Q: The target is a putative MarR-family transcriptional regulator from Eubacteriales, possibly just one domain of it: MNCTSGFKIALLIKEINSKINYKVTEELKNIGLTVPQITAIKFIAHRKKVTVSELSEEMSVTKATVSGILNRLENMNIIKRIRSNEDKRIVYIVFSDEGLSLAKDIKHIMNNCFENIFSNVSKEDLISIDNHLSSLLKVVEKHL

The starting binder is a nanobody, numbered sequentially along its chain: EVQLVESGGGLVQAGGSLRLSCVASGINLTSGLLAWYRQPPGNERDWVATIYKDIIFRADSVKGRFTVSRDNAKNTLYLQMNSLEPEDTATYYCWDRTNEIWGQGTLVTVSS

This is the structural model for those sequences.
């Protein structure tokens, strides 16, 4: 009676995550941005403004790598660099107006992608899945 | 009714140029995330370029050769293709990501 085990559940979680990430990656490629560029955009959106050093830490890559990513985003008019009025040695990365709008629309596109994945699932089944996954999360969190 | 119609395809020799048009009706192209795709014979659709307001993305394979533009007054998206190569032979589609609408496509054949 080992058809369902903790190990099988862990494998299902891994496979579900892999397939969802594949779908997200395909949607992002259709927009024309690379994964590192989207990752940078996500951190900038979360923080409103950031330095190169903060992005380097958040992304776990060198400042040179971050600077290359940001140069590409700046050339695309997605971000801009501004100097702090209070300390002119500090340069902040912020969205351009167009970049902020793009980031919001990307978020909406991704949300619609997830809703489409579950579009043939009844509301009752979605609630059941949510409840069971939330319970599973609590089980995992107790062992961290 | 929402519709996208591509035109401007045809036969062209390698090194030549073509400009494709995508005319929209029933939607406003100024608010959308718009793209060009192409489907080479016997292959899957490949992304070519995206335009969002003034932001333009292009696939590496067409960078420097293809340009995307928009005429808001004519509600038309353009793909200017220069320095065409036989590998650019495909049916070209425009796509409105926001409304998830495809055009019918226009065939481009690049001969050597």
């Amino acid at each position: 009676m080992n058809c369902t085990s903790g190990f099988k559940i862990a494998l299902l979680i891994k496979e579900i995550n892999s397939k969802i990430n594949y779908k997200v990656t395909e949607e992002l490629k259709n927009i024309g941005l690379t994964v590192p560029q989207i990752t940078a955009i996500k951190f900038i959106a979360h923080r409103k403004k950031v330095t190169v050093s903060e992005l380097s830490e958040e992304m776990s890559v060198t400042k040179a790598t971050v600077s290359g990513i940001l140069n590409r985003l700046e050339n695309m008019n997605i971000i801009k660099r501004i100097r702090s009025n209070e300390d002119k040695r500090i340069v902040y990365i912020v969205f351009s107006d167009e970049g902020l709008s793009l980031a919001k629309d990307i978020k909406h596109i991704m949300n619609n992608c997830f809703e489409n994945i579950f579009s043939n699932v009844s509301k009752e089944d979605l609630i059941s899945i949510d409840n069971h996954l939330s319970s599973l999360l609590k089980v995992v969190e107790k062992h961290l | 009714e929402v519709q996208l119609v591509e035109s401007g395809g045809g036969l062209v020799q390698a090194g030549g140029s073509l400009r494709l048009s995508c005319v929209a009706s029933g939607i406003n192209l100024t608010s959308g995330l718009l793209a060009w795709y192409r489907q080479p014979p016997g292959n899957e659709r490949d992304w070519v370029a995206t335009i969002y307001k003034d932001i333009i993305f292009r696939a590496d394979s067409v960078k420097g050769r293809f340009t995307v533009s928009r005429d808001n007054a004519k509600n038309t998206l353009y793909l200017q293709m220069n320095s065409l190569e036989p590998e650019d032979t495909a049916t070209y589609y425009c796509w409105d990501r926001t409304n998830e609408i495809w055009g019918q496509g226009t065939l481009v054949t690049v001969s050597s």

Where do they meet?

A: The site spans the target's helical residues Asn30, Ile31, Met76, Glu98, Gly99, Ser101, Leu102, Asp105 and Ile109, and its loop residues Gly32, Leu33, Asn77 and Ile78. The nanobody approaches with CDR2, CDR3 and part of its framework. All structures and binding effects here are model predictions, not experimental findings.

Q: Good or bad for binding: Asp54 to Ser, in the binder's CDR2?

A: Good, by prediction. Aspartate puts a negative charge beside the target's Glu98. Serine hydrogen-bonds to that glutamate through both side chain and backbone, so the gain probably comes from turning repulsion into attraction. This mutant becomes the running best.

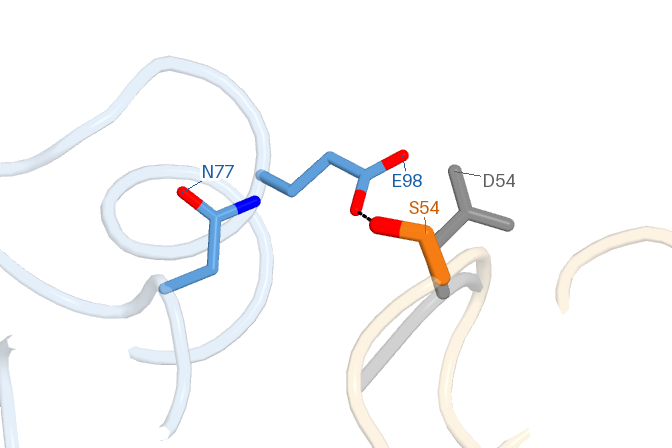
Asp54 to Ser near the target's Asn77 and Glu98, with the old side chain gray, the new one orange and target residues blue. Here and below, any dashes link polar atoms that lie close in one sampled model; the discussion ignores those that don't recur across predictions.

Q: Is the Glu100 to Lys mutant, in CDR3, worth pursuing?

A: Not for binding, which is predicted to be unchanged. Neither side chain keeps steady contact with the target, so the charge reversal apparently has little to act on. Glu100 stays.

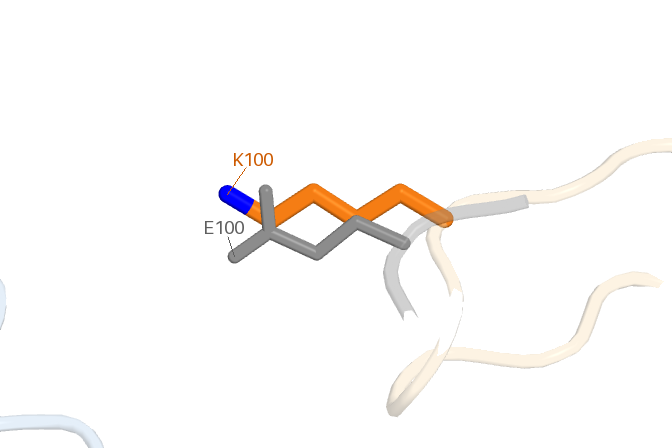
Glu100 to Lys, with no target residue close enough to draw.

Q: If I introduce Tyr52 to Thr in CDR2, does binding go down?

A: Yes, predicted binding drops sharply. Tyrosine lies against the target's Ser101, Leu102 and Asp105, hydrogen-bonding to Asp105 and the Ser101 backbone. With threonine, the nanobody has no reliable placement. Threonine keeps a hydroxyl but presumably lacks the ring's reach and surface. Tyr52 stays.

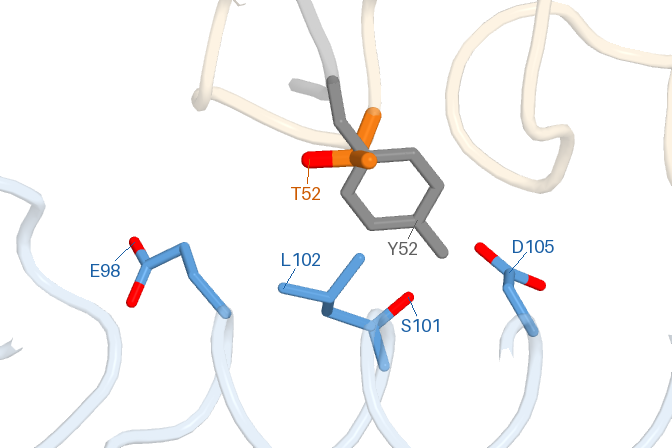
Tyr52 to Thr near the target's Glu98, Ser101, Leu102 and Asp105.

Q: Is it correct that combining Tyr52 to Leu, Ser54 to Gly and Ile55 to Val outperforms the running best?

A: Incorrect; it is predicted to do far worse, with no trustworthy binding position. These CDR2 mutations remove the tyrosine ring, delete the serine hydroxyl and shorten a side chain resting on the target's Ile78, Glu98 and Leu102. This mutant cannot apportion the blame, and none is kept.

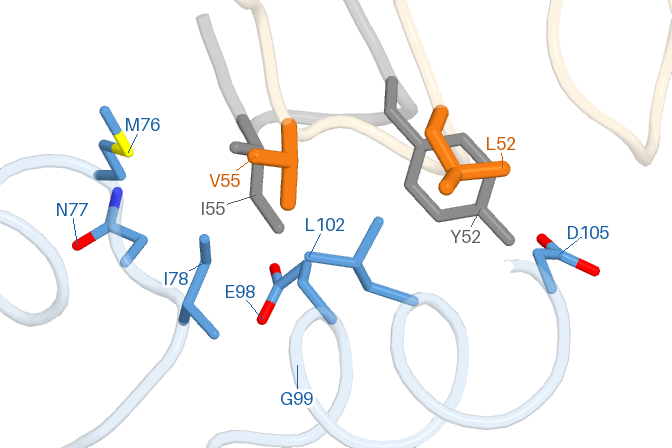
Ile55 to Val and Tyr52 to Leu near the target's Met76, Asn77, Ile78, Glu98, Gly99, Leu102 and Asp105.

Q: Does Tyr52 to Val strengthen binding?

A: No, modelled binding gets much weaker, and the complex has no dependable geometry. Valine is hydrophobic, which might suit the target's Leu102, but it is short and cannot replace tyrosine's hydrogen bonds to Ser101 and Asp105. Tyrosine remains.

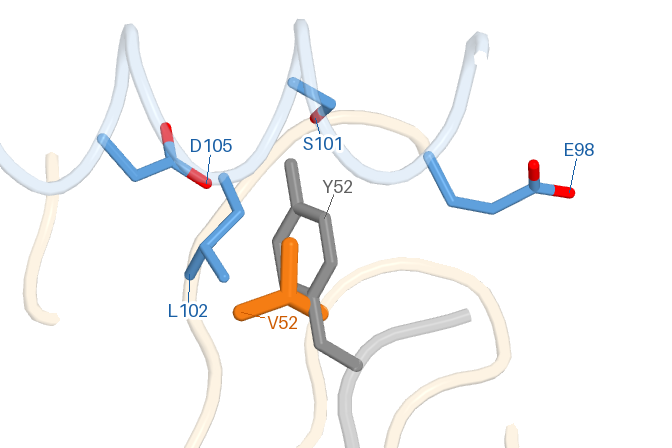
Tyr52 to Val near the target's Glu98, Ser101, Leu102 and Asp105.

Q: Good or bad for binding: Phe57 to Met, in CDR2?

A: Neither, according to the prediction. Phenylalanine covers the target's Leu33, Met76 and Ile78, and methionine keeps Leu33 and Met76. This hydrophobic patch seems not to need an aromatic ring. With nothing gained, Phe57 stays.

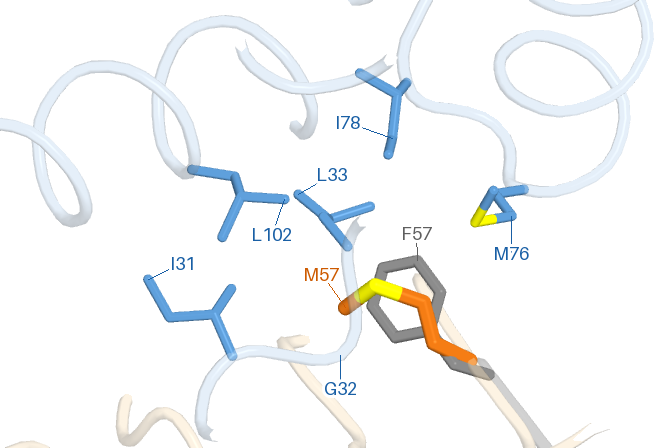
Phe57 to Met near the target's Ile31, Gly32, Leu33, Met76, Ile78 and Leu102.

Q: Is the Ser54 to Arg mutant worth pursuing?

A: No, it is expected to bind worse. Arginine leans against the target's Glu98 and forms a salt bridge with it, but serine's side-chain and backbone hydrogen bonds are lost. A long, flexible ion pair may be worth less here than a small residue's close fit. Ser54 stays.

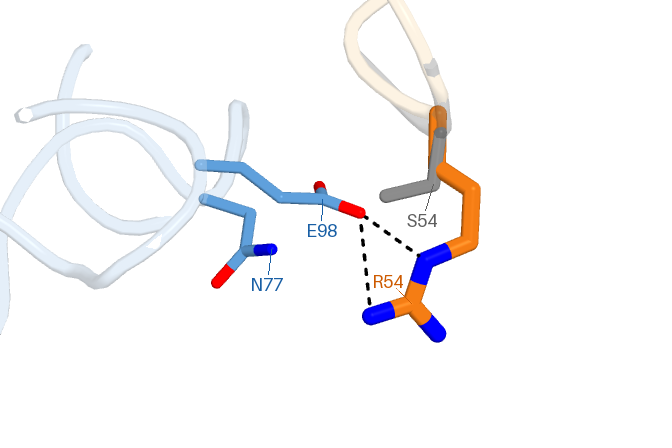
Ser54 to Arg near the target's Asn77 and Glu98.

Q: If I introduce Arg97 to Trp in CDR3, does binding go down?

A: No, it holds steady in the prediction. Arginine forms a salt bridge with the target's Glu27 and touches Ile109. Tryptophan gives up the bridge and lies against Asn30, Ile31 and Ile109. Either the extra packing compensates or the bridge contributes little. The running best is unchanged.

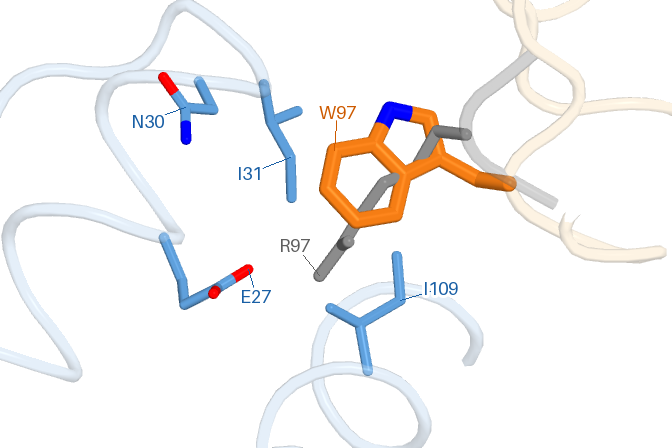
Arg97 to Trp near the target's Glu27, Asn30, Ile31 and Ile109.

Q: Is it correct that combining Ser54 to Tyr, Ile55 to Thr and Arg97 to Pro outperforms the running best?

A: Incorrect; it is predicted to underperform, and the nanobody docks differently. Tyr54 loses serine's bonds to the target's Glu98 and finds no steady partner. Thr55 still touches Glu98 and hydrogen-bonds to Ser101, but leaves the hydrophobic Ile78 and Leu102. Pro97 meets Gly32 instead of Glu27 and Ile109. No single mutation can be blamed, and all are discarded.

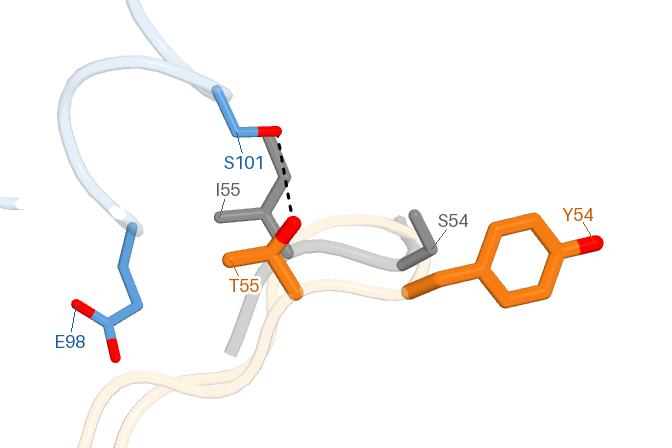
Ile55 to Thr and Ser54 to Tyr near the target's Glu98 and Ser101, with the old binder laid onto the new pose.

Q: Does combining Tyr52 to Lys, Phe57 to Tyr and Trp95 to Phe strengthen binding?

A: No, computed binding is far weaker, with no convincing docked arrangement. Lysine could in principle pair with the target's Asp105, but it sacrifices the tyrosine ring. Tyr57 brings a hydroxyl to a hydrophobic patch, and Phe95 shrinks a CDR3 residue that rests on the target's Asn30. Earlier mutants make position 52 the likeliest cause, though it is not isolated here. None carries forward.

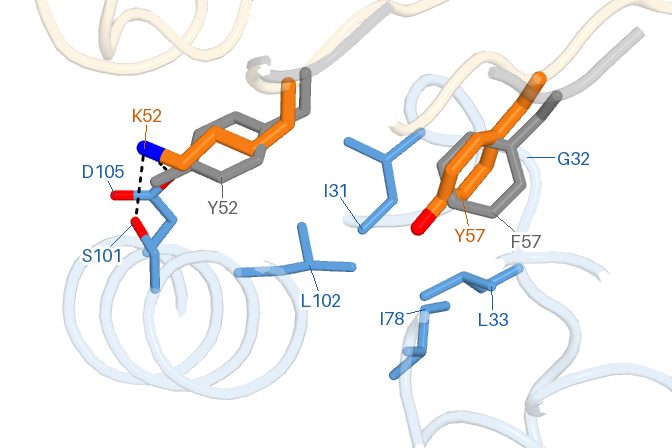
Phe57 to Tyr and Tyr52 to Lys near the target's Ile31, Gly32, Leu33, Ile78, Ser101, Leu102 and Asp105.

Q: Good or bad for binding: the binder's Leu33 to Tyr, in CDR1?

A: Bad, the prediction says. Leucine touches the target's Ile31, while tyrosine also reaches Leu102, Asp105 and Ile109. Meanwhile, the binder's Thr50 shifts its hydrogen bond from the backbone of the target's Ile31 to that of Asn30. The bulkier ring may disturb the neighbouring fit more than its added contacts help. Leucine stays.

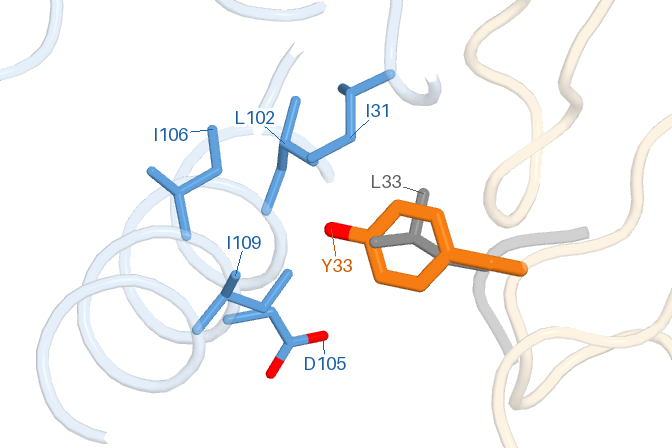
The binder's Leu33 to Tyr near the target's Ile31, Leu102, Asp105, Ile106 and Ile109.

Q: Is the binder's Thr98 to Leu, in CDR3, worth pursuing?

A: Yes, it is predicted to bind better. Threonine has no lasting contact with the target, whereas leucine settles against Asp105 and Ile109, a helical turn apart. The longer, nonpolar side chain probably buries surface that threonine leaves uncovered. This is the new running best.

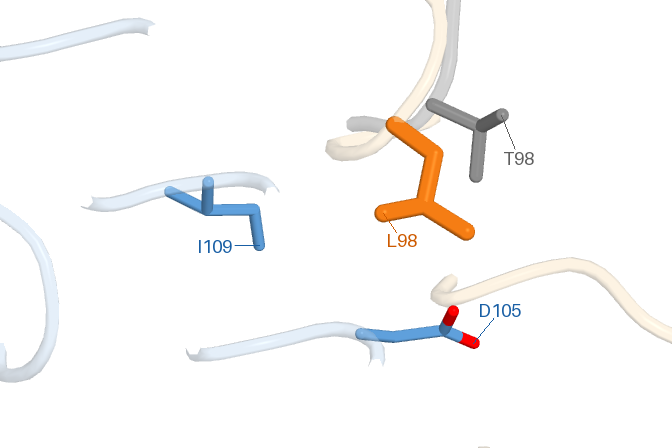
The binder's Thr98 to Leu near the target's Asp105 and Ile109.

Q: If I now introduce Tyr52 to Leu alone, does binding go down?

A: Yes, it falls steeply in the prediction, leaving no reliable placement. Leucine offers more bulk than valine, but neither a flat ring to lie along the target's Ser101, Leu102 and Asp105 nor a hydroxyl for hydrogen bonding. These mutants cannot say which feature matters more. Tyr52 stays.

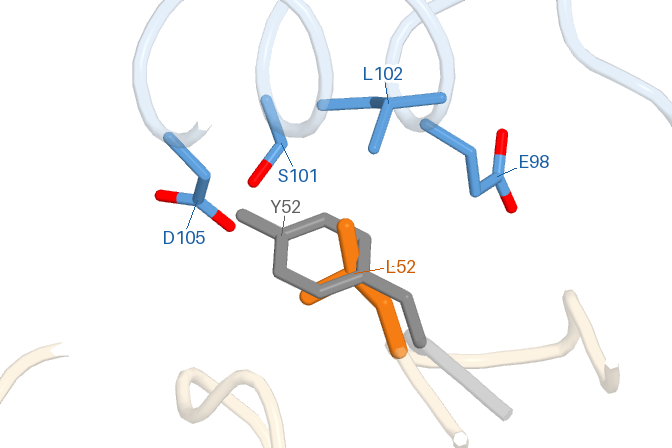
Tyr52 to Leu near the target's Glu98, Ser101, Leu102 and Asp105.

Q: Is it correct that combining Lys53 to Arg, Phe57 to Ile and Arg97 to Ala outperforms the running best?

A: Correct, as predicted binding improves. In CDR2, Arg53 keeps lysine's contact with the target's Glu98 and adds a hydrogen bond to Ser101. Ile57 holds the target's Leu33 and Met76 but lets go of Gly32. Ala97 gives up the Glu27 salt bridge and the Ile109 contact, and only grazes Ile31. Smaller side chains may let the surfaces settle together, but the contacts don't clearly explain the gain. All three enter the running best, with credit undivided.

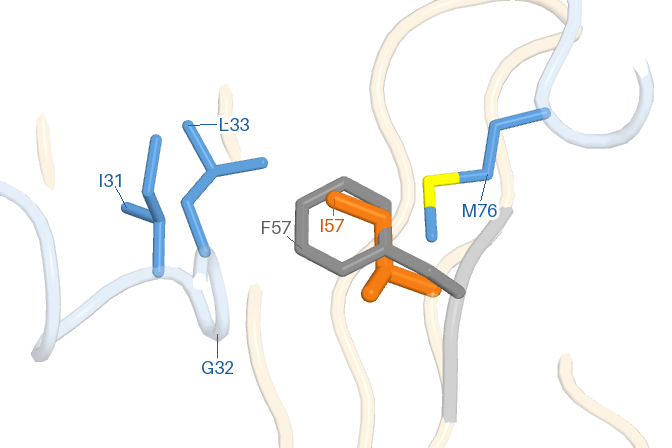
Phe57 to Ile near the target's Ile31, Gly32, Leu33 and Met76.

Q: Does reverting Arg53 to Lys strengthen binding?

A: No, predicted binding stays about the same. Both long, positive side chains now lie against the target's Glu98 and hydrogen-bond to Ser101. That suggests the previous gain owes more to position 57, position 97 or both. Arg53 is retained.

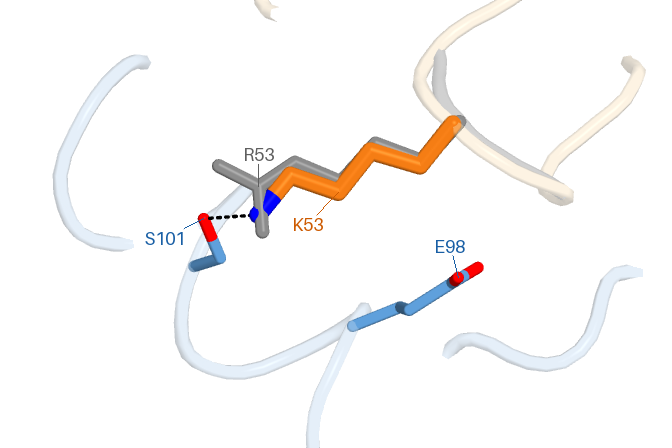
Arg53 to Lys near the target's Glu98 and Ser101.

Q: Good or bad for binding: Ile56 to Met, in CDR2?

A: Neither good nor bad, as modelled. Both residues merely brush the target's Met76, so this position probably contributes little. Ile56 stays.

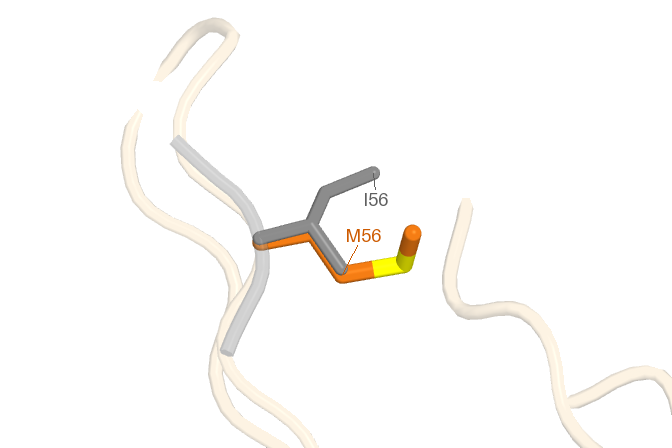
Ile56 to Met, with no target residue close enough to draw.

Q: Is the binder's Leu98 to Ile worth pursuing?

A: Not for binding; no real change is predicted. Isoleucine meets the target's Asp105 and Ile109 just as leucine does, so nonpolar bulk seems to matter more than branching. Leu98 stays.

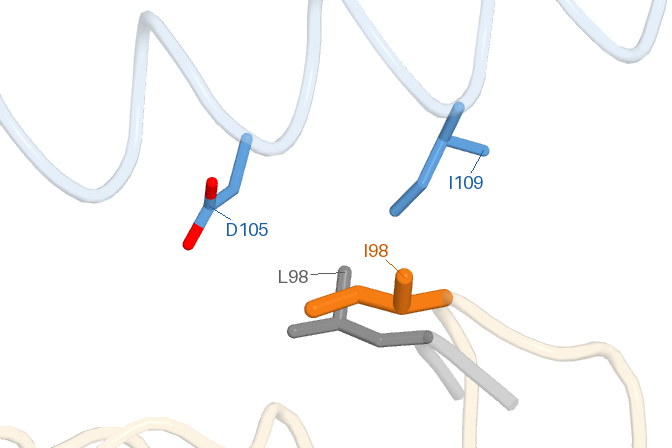
The binder's Leu98 to Ile near the target's Asp105 and Ile109.

Q: Which design is best overall?

A: The one carrying Lys53 to Arg, Asp54 to Ser, Phe57 to Ile, Arg97 to Ala and Thr98 to Leu. It is predicted to bind far better than the start, with moderate confidence in its interface.

Its sequence is: EVQLVESGGGLVQAGGSLRLSCVASGINLTSGLLAWYRQPPGNERDWVATIYRSIIIRADSVKGRFTVSRDNAKNTLYLQMNSLEPEDTATYYCWDALNEIWGQGTLVTVSS

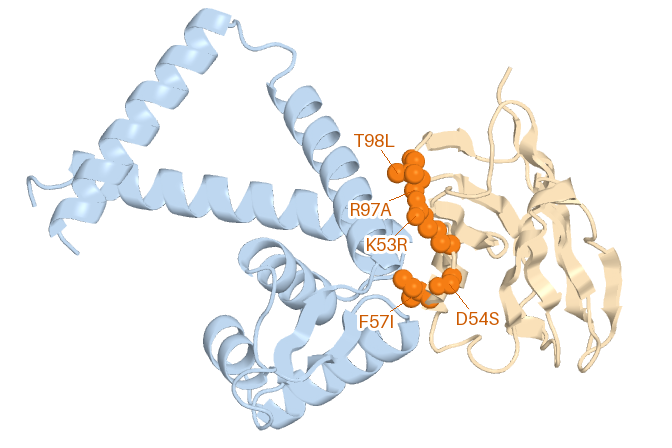
The whole final complex, with the target pale blue, the binder pale orange and side chains that differ from the start as orange spheres.

Q: What does this target want from a binder?

A: The predictions favor a CDR2 built around Tyr52, against the target's Ser101, Leu102 and Asp105. Near the target's Glu98, they favor a small, neutral hydrogen-bonding residue at binder position 54, where serine ends up bonding to Asn77 too, and accept arginine or lysine at 53.

Hydrophobic side chains do much of the rest: Ile55 across the target's Met76, Ile78 and Leu102, isoleucine or a similar residue at 57 against the target's Leu33 and Met76, and leucine or isoleucine at 98 against Ile109. The binder's Leu33, Tyr37, Trp47, Thr50 and Trp95 hold the target's stretch from Asn30 to Gly32, though most are not tested alone. The Glu27 salt bridge appears dispensable.

The predictions argue against threonine, valine or leucine at binder position 52, aspartate or arginine at 54, and tyrosine at 33. An added salt bridge or a wider contact patch seems to help only if it preserves the fit around it.